Editing a minibinder against thiamine-phosphate synthase

The site on thiamine-phosphate synthase from Marinilabiliaceae posed a problem of mixed chemistry. Its helices and loops set methionine, leucine and alanine among amides and charged groups, so a binder had to cover nonpolar surface while accommodating the polar atoms beside it.

Target sequence: MTKQIQSPSLGDEGANYRQMKRYEPLMLITAQGNAEDIITTTNAFLHGGGRWVQLRLKEGTNQQRVTIGSQLVSLCRNVDAVCIINDSPEIAMACNAHGVHLGKNDMPVSRARALMGNDAIIGGTANTLNDMIHLATEGADYIGLGPFRFTTTKQNLSPVLGLDGYVRLMAQFRRMGYTLPVTAIGGIVPEDVTALMGTGVTGLAISGIIASHANPQAITTYLIQQIHSTNQTALCEQ

The starting design was an 81-residue minibinder that met the site with two helices: MLDESDKKRLRPIFPLRLETFEFMFELRLKRVEEKWKKYKSSKGSPDGEKDFKDFMKSLENMPSDMAYRATGLIKLYKRIN

A model of the two together, with the target as the first chain:
Amino acid sequence: MTKQIQSPSLGDEGANYRQMKRYEPLMLITAQGNAEDIITTTNAFLHGGGRWVQLRLKEGTNQQRVTIGSQLVSLCRNVDAVCIINDSPEIAMACNAHGVHLGKNDMPVSRARALMGNDAIIGGTANTLNDMIHLATEGADYIGLGPFRFTTTKQNLSPVLGLDGYVRLMAQFRRMGYTLPVTAIGGIVPEDVTALMGTGVTGLAISGIIASHANPQAITTYLIQQIHSTNQTALCEQ
Amino acid sequence: MLDESDKKRLRPIFPLRLETFEFMFELRLKRVEEKWKKYKSSKGSPDGEKDFKDFMKSLENMPSDMAYRATGLIKLYKRIN
Repeated sequence: MTKQIQSPSLGDEGANYRQMKRYEPLMLITAQGNAEDIITTTNAFLHGGGRWVQLRLKEGTNQQRVTIGSQLVSLCRNVDAVCIINDSPEIAMACNAHGVHLGKNDMPVSRARALMGNDAIIGGTANTLNDMIHLATEGADYIGLGPFRFTTTKQNLSPVLGLDGYVRLMAQFRRMGYTLPVTAIGGIVPEDVTALMGTGVTGLAISGIIASHANPQAITTYLIQQIHSTNQTALCEQ
Repeated sequence: MLDESDKKRLRPIFPLRLETFEFMFELRLKRVEEKWKKYKSSKGSPDGEKDFKDFMKSLENMPSDMAYRATGLIKLYKRIN
């Protein structure tokens, strides 16, 4: 297989051959914690209507990641949701996960594609327009663009994008003809939804405010409704 | 399709998938049993109908998940051999 999946020349015309990968506008990224907390939050997110989960577990062993990841994959399958593993194609494959999300220091997208095959969902992290272009040309299925806001969990410093950064990057990226989904990430709270969706991003990734919320199920339903409502308002104002 | 370097990275995944297959099968069976016991405790109460539906859902989900994982094992085996 030598076909590039996400090329600029295959923008909207590419959708006719039926292969746009699954994408959901609200992504849960799991907070650090023990297996029980991760599973409990994930169940609440799925019951709230969430359909995209990424396991991000930086501490612990690879066996813990595989064991927790395998359980999350099964929970997601119960409701036809997507489960993504952060950083490691090998762990994603061991879990039978739907895909992987790659940071800048992880395996390149093209290599992860070779290992995982054409059906796997492969996302990548971007902080700049050049990063976004690189991911698109390497065959990523979506982009995690951030950070929107400063967060204390970040190990490597990248400039905060803010709303102005998202507006500029999304305008430039789309103007070049790229249609790849873009998920905003980094310190997003519910009050940010309208403004961020208005920048042209395809969706939002959220971690801590869902995990720590008194009712993770209810906040999930609310966020999905806000994202949907904002998209309908944006279309009407054209 | 794979080069030998890629096959080398994949070969250790196969025994991990075998272990996860066994682990998830046992976990799925335990969940089905727990849902059944919960229903038996609640039948005849307002929660009984809900608990029976939860049991039937868990019973439906188990073979679907195990077929998915078995297919993944078979596909990986063919790619590395």

All structures and binding effects here were computed by a predictive model, and none was measured. Each variant was made from the best design so far, called the baseline, and compared with it.

The first variant combined R31K and D65P. Binder Arg31, in helix 1, had only grazed target Gln71 and Leu75, while Asp65, in helix 2, had hydrogen-bonded to target Ser74 and formed a salt bridge with Arg77. Per the model, the pair probably impaired recognition severely. No reliable bound arrangement emerged. Proline lacks a backbone NH and may have distorted helix 2, though its effect was not isolated.

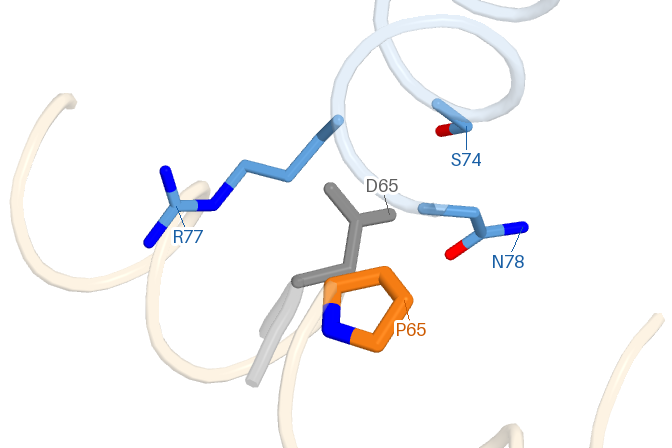
D65P near target Ser74, Arg77 and Asn78, with the old side chain gray, the new one orange and target residues blue. These views use one predicted model apiece and draw its polar contacts as dashes; only those that persist from model to model count as bonds in the text.

R79Y replaced a helix 2 arginine that had hydrogen-bonded to the backbone of target Ala114 and Leu115. With this edit, the binder was predicted to hold the target far less firmly, and the model could not place it with confidence. A guanidinium group can donate to several carbonyls at once, which a tyrosine hydroxyl presumably could not reproduce.

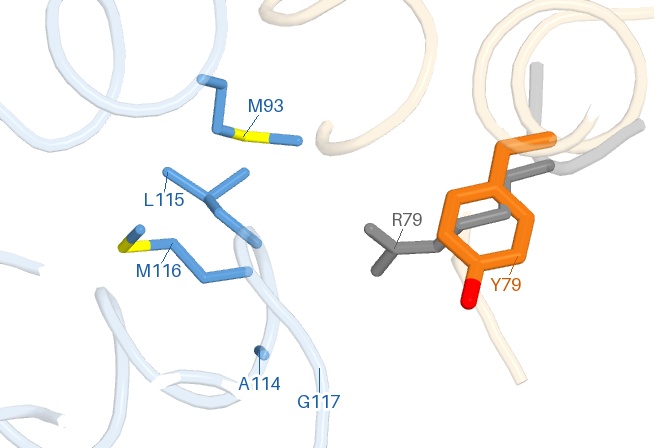
R79Y near target Ala114 and Leu115, with the variant laid onto the earlier design's pose.

F23Y added a hydroxyl to a helix 1 ring that had rested against target Thr67 and Gln71. The variant's predicted affinity seemed about the same as the baseline's, and the edit was not kept. Tyr23 preserved the packing and hydrogen-bonded to Gln71, a bond that perhaps only replaced one to water.

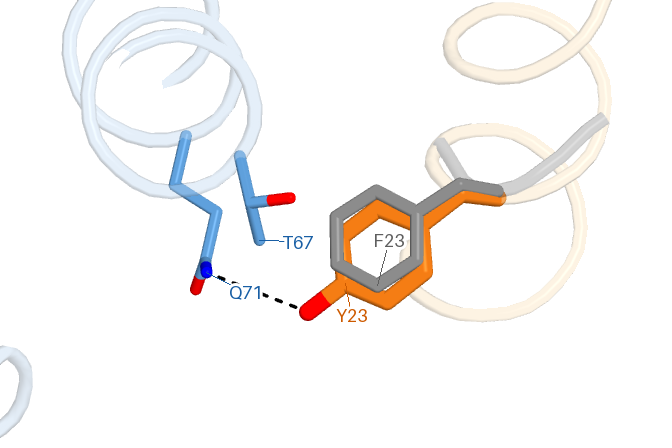
F23Y beside target Thr67 and Gln71.

Next came R17Q in helix 1, where the arginine had hydrogen-bonded to the backbone of target Met93 and lain against Met93, Ala94 and Asn96. Modelled binding improved, and this variant became the baseline. Gln17 kept the backbone bond and the packing with Met93 and Ala94 but left Asn96, which now hydrogen-bonded to binder Arg69. The shorter, neutral side chain may have made room for Arg69 and eased repulsion near it.

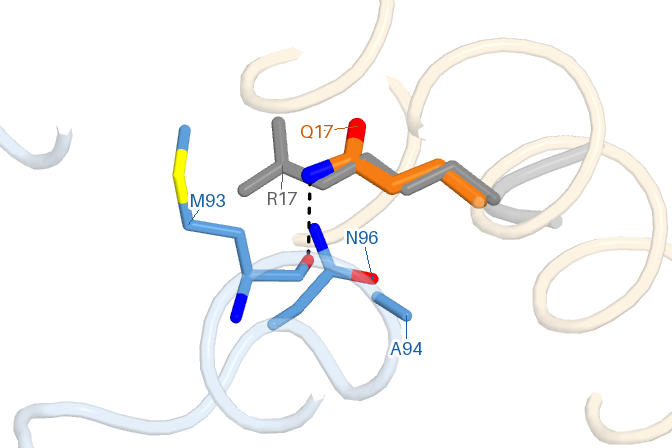
R17Q beside target Met93, Ala94 and Asn96.

Q17Y and L27S were made together in helix 1. Gln17 had engaged target Met93 and Ala94, and Leu27 had leaned on target Gln71. The model indicated that recognition was probably much impaired. Tyr17 touched Ala94 and Asn96 but lost Met93, and Ser27 had no lasting contact. Binder Leu16 moved from target Ala94 to Asn62, Gln63 and Val66, while Ile13 lost Met93 and Thr20 its bond to Ala94. The helix had apparently shifted, through added bulk, lost packing or both.

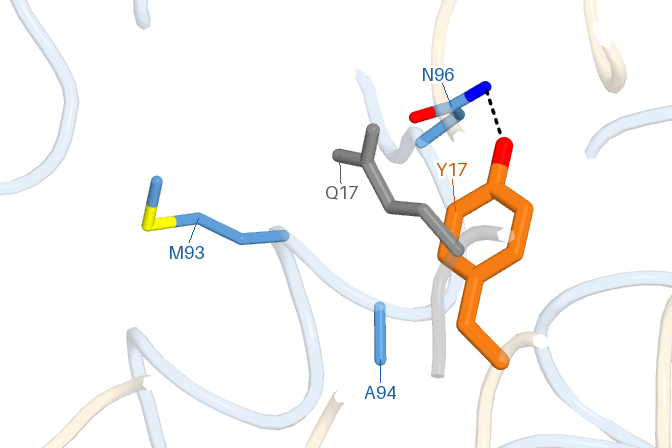
Q17Y beside target Met93, Ala94 and Asn96.

L2F was paired with R31K. Binder Leu2, in the N-terminal loop, had just brushed target Ala114, and Arg31 had no persistent partner in this baseline. With these edits, the binder was expected to hold the target less firmly. Phe2 still only brushed Ala114 and Lys31 stayed unengaged, so the contacts did not explain the decline.

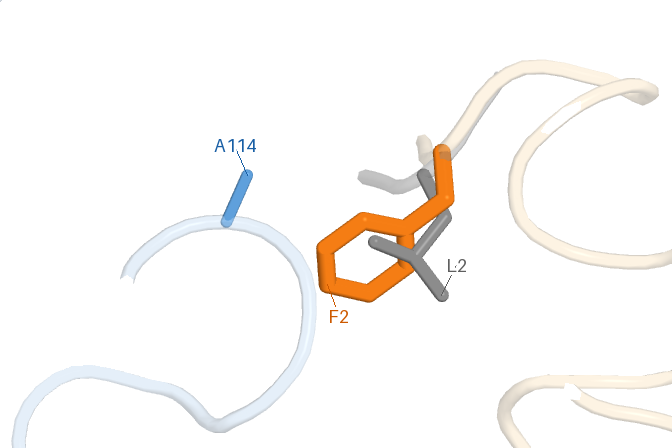
L2F near target Ala114.

T20V exchanged a hydroxyl for a methyl in helix 1, where Thr20 had hydrogen-bonded to the backbone of target Ala94. Computed affinity seemed about equal to that of the baseline, which was retained. Val20 lost the bond and lightly touched target Val66, Ser70, Ala94 and Asn96. A similar shape was apparently enough without the hydroxyl.

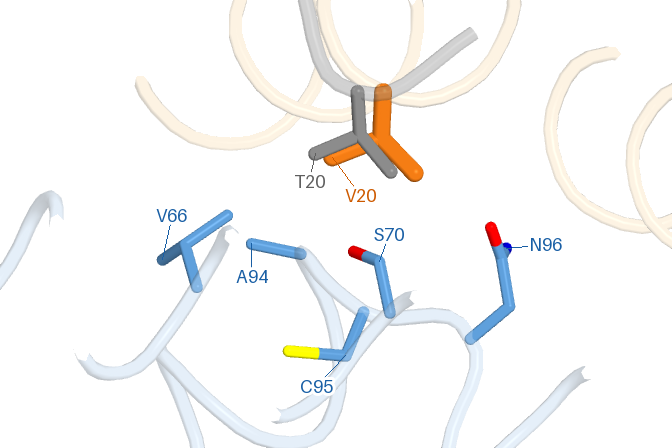
T20V among target Val66, Ser70, Ala94 and Asn96.

R31I put a branched hydrocarbon in place of the unengaged helix 1 arginine. Predicted binding held steady, and the edit was not adopted. Ile31 found no consistent partner either, suggesting that the charge here mattered little.

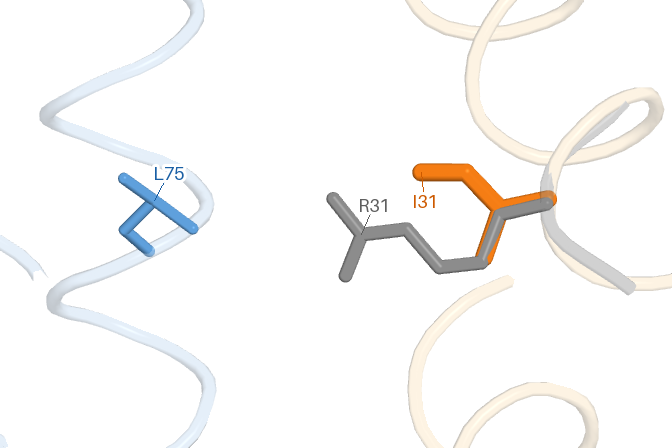
R31I near target Leu75.

F23H and S64V touched both helices. Binder Phe23 had covered target Thr67 and Gln71, and Ser64 had hydrogen-bonded to target Arg77 through backbone and side chain. According to the model, recognition probably suffered. His23 and Val64 only skimmed those partners, and binder Asp65 lost its salt bridge to Arg77. Either the smaller, more polar ring or the missing hydroxyl could have been responsible.

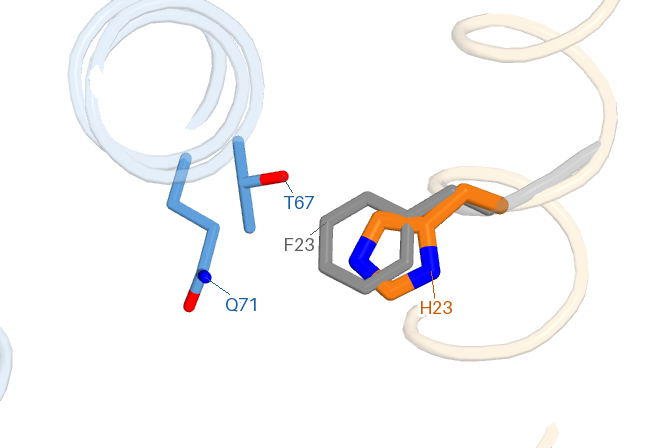
F23H beside target Thr67 and Gln71.

L10E and Q17T both fell in helix 1, where Leu10 had nestled against target Met93 and Leu115 and Gln17 had bonded to the Met93 backbone. The binder's predicted hold became far weaker, with no trustworthy placement on the target. Burying a carboxylate against nonpolar residues is costly, and threonine may have been too short to reach the backbone, but these effects were not separated.

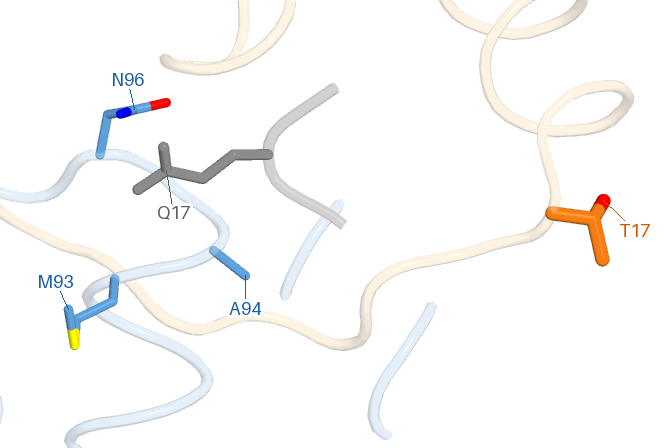
Q17T near target Met93, Ala94 and Asn96, with the variant laid onto the earlier design's pose.

Y68L and R79K were combined in helix 2. Tyr68 had lain against target Arg77 and Asn96 and bonded to the Asn96 backbone, and Arg79 had bridged the backbones of target Ala114 and Leu115. Modelled affinity appeared far lower than the baseline's. Leu68 kept only Arg77, and Lys79 only Leu115. Binder Ile13 and Gln17 also lost their packing with Met93, and Thr20 its bond to Ala94. Each edit removed a backbone hydrogen bond, which plausibly loosened the whole fit.

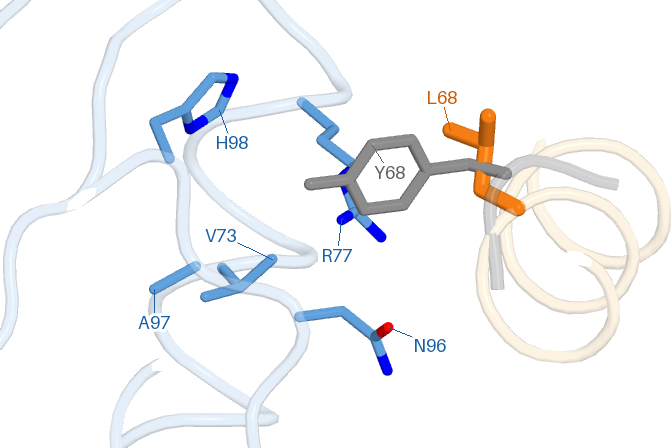
Y68L beside target Arg77, Asn96 and His98.

R9Q and M24F came next, both in helix 1. Arg9 had formed a salt bridge with target Glu90 and touched Leu115, while Met24 had fitted against target Ser70 and Gln71. Computed binding deteriorated sharply. Gln9 hydrogen-bonded to target Glu90 and Arg111 and kept Leu115, and Phe24 retained the methionine's partners. However, binder Phe23 lost Thr67 and Gln71, and Thr20 lost its bond to Ala94. The rigid ring at 24 may have displaced its neighbors, though neither edit was tried alone.

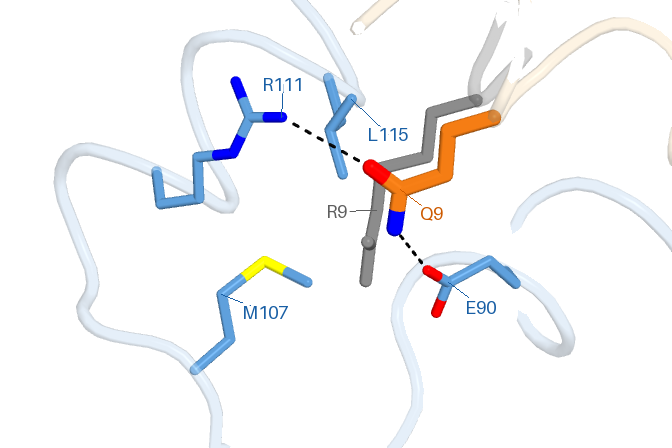
R9Q among target Glu90, Met107, Arg111 and Leu115.

L10M and Y68R altered the helix 1 leucine that had met target Met93 and Leu115, and the helix 2 tyrosine that had met target Arg77 and Asn96. Per the model, recognition was probably badly impaired, and no dependable complex was obtained. A positive charge beside target Arg77 seemed a likelier cause than the conservative methionine, but that remained an inference.

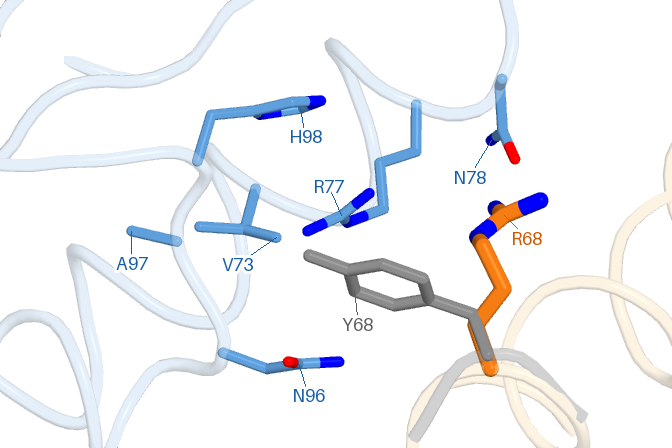
Y68R near target Arg77, Asn96 and His98.

T20I returned to the helix 1 threonine bonded to the backbone of target Ala94. With it, the binder was predicted to hold the target less firmly. Ile20 pressed against target Val66, while binder Gln17 lost its packing with Met93 and Arg69 its bond to Asn96. Since valine had been tolerated without a hydroxyl, the extra bulk was the probable cause.

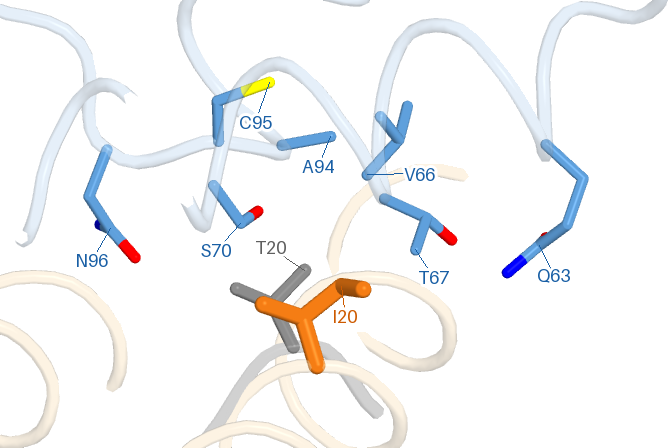
T20I among target Val66, Ser70, Ala94 and Asn96.

R9F and R28H replaced two helix 1 arginines. Arg9 had paired with target Glu90 and touched Leu115, and Arg28 had hydrogen-bonded to target Asn78 and the Ser74 backbone. Predicted affinity appeared higher, and both edits entered the baseline. Phe9 lay against target Glu90, Met107 and Leu115, whereas His28 only grazed Ser74. Binder Asn61 lost its hydrogen bond to Asn78, and Asp65 its polar links to Ser74 and Arg77. Covering nonpolar surface and removing a positive charge near target Arg111 may have outweighed those losses, though neither edit could be credited alone.

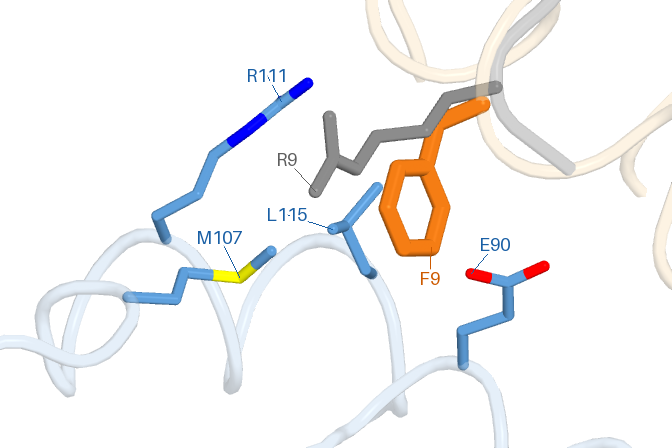
R9F among target Glu90, Met107, Arg111 and Leu115.

L16A shortened a helix 1 side chain that had rested on target Ala94. Modelled binding was essentially unchanged, and the baseline stood. Ala16 hardly reached Ala94, and binder Gln17 lost its packing with Met93, so these contacts probably contributed little on their own.

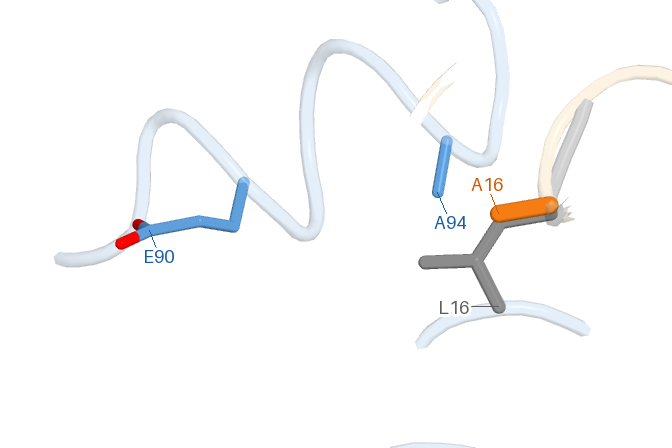
L16A near target Glu90 and Ala94.

N61I replaced a helix 2 asparagine that now lay against target Asn78 without a hydrogen bond. The model suggested that recognition was probably left intact, and the edit was not carried forward. Ile61 kept the contact, and binder Asp65 regained its salt bridge with target Arg77, which apparently added little.

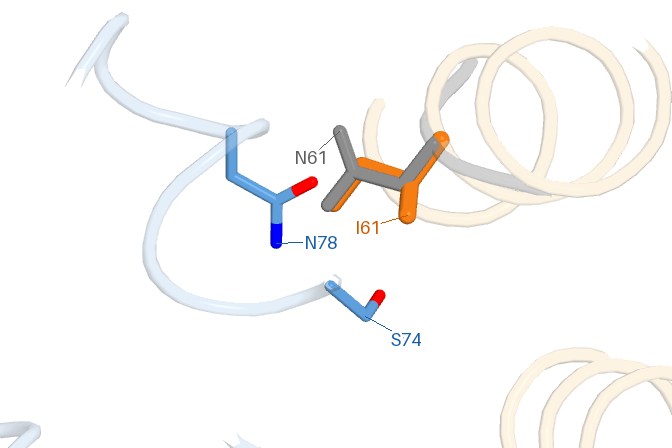
N61I beside target Ser74 and Asn78.

R69E reversed the charge of a helix 2 residue that had hydrogen-bonded to target Asn96 and the backbones of Ser70 and Cys95. The binder was then expected to hold the target far less firmly. Glu69 made no lasting contact, binder Leu16 and Thr20 shifted from target Ala94 to Val66, and Arg31 picked up a bond to target Ser74. A carboxylate cannot donate to backbone carbonyls, so the edit probably removed an anchor that positioned both helices.

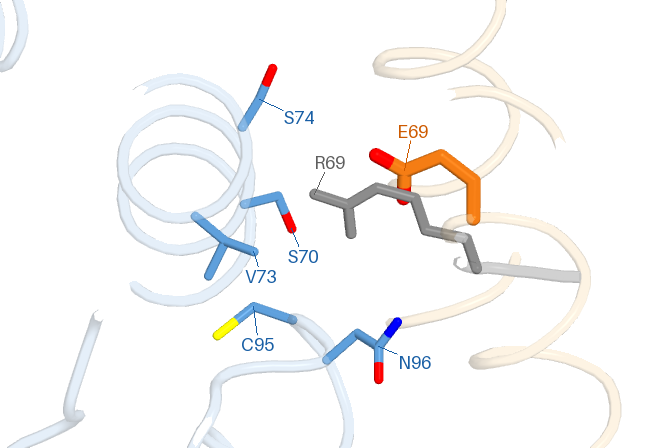
R69E among target Ser70, Ser74, Cys95 and Asn96.

The best design carried R9F, R17Q and R28H. Its interface was confidently modelled, and its predicted binding was far better than that of the start.

Final sequence: MLDESDKKFLRPIFPLQLETFEFMFELHLKRVEEKWKKYKSSKGSPDGEKDFKDFMKSLENMPSDMAYRATGLIKLYKRIN

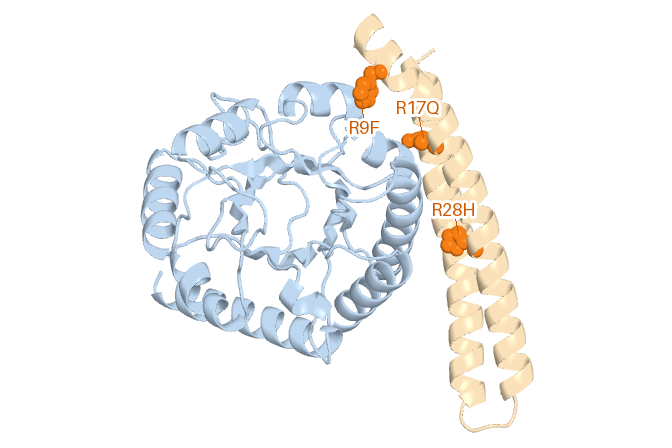
The final complex, with the target pale blue, the binder pale orange and the side chains that differ from the start as orange spheres.

The predictions favored a binder that donated hydrogen bonds to the target's backbone. Arg69, at target Ser70 and Cys95, and Arg79, at target Ala114 and Leu115, had the clearest support, since a single edit at either was very costly. Neutral Gln17 was preferred to arginine at target Met93. Tyr68 appeared suited to target Arg77 and Asn96, although it was only changed in paired edits.

Nonpolar side chains filled out the favored interface: binder Phe9, Leu10 and Ile13 over the patch around target Met93, Met107 and Leu115, and Phe23, Met24 and Leu27 around target Gln71. Evidence for these came mostly from paired edits or contacts alone. Position 20 favored compact threonine or valine, position 23 accepted tyrosine, and single edits at 16, 31 and 61 made little difference.

The predictions argued against an acid at 69, tyrosine at 79 and extra bulk at 20, and less certainly against proline at 65, charge at 10 or 68, and large rings at 17 or 24. Added hydrogen bonds or salt bridges at the margins brought no clear predicted gain.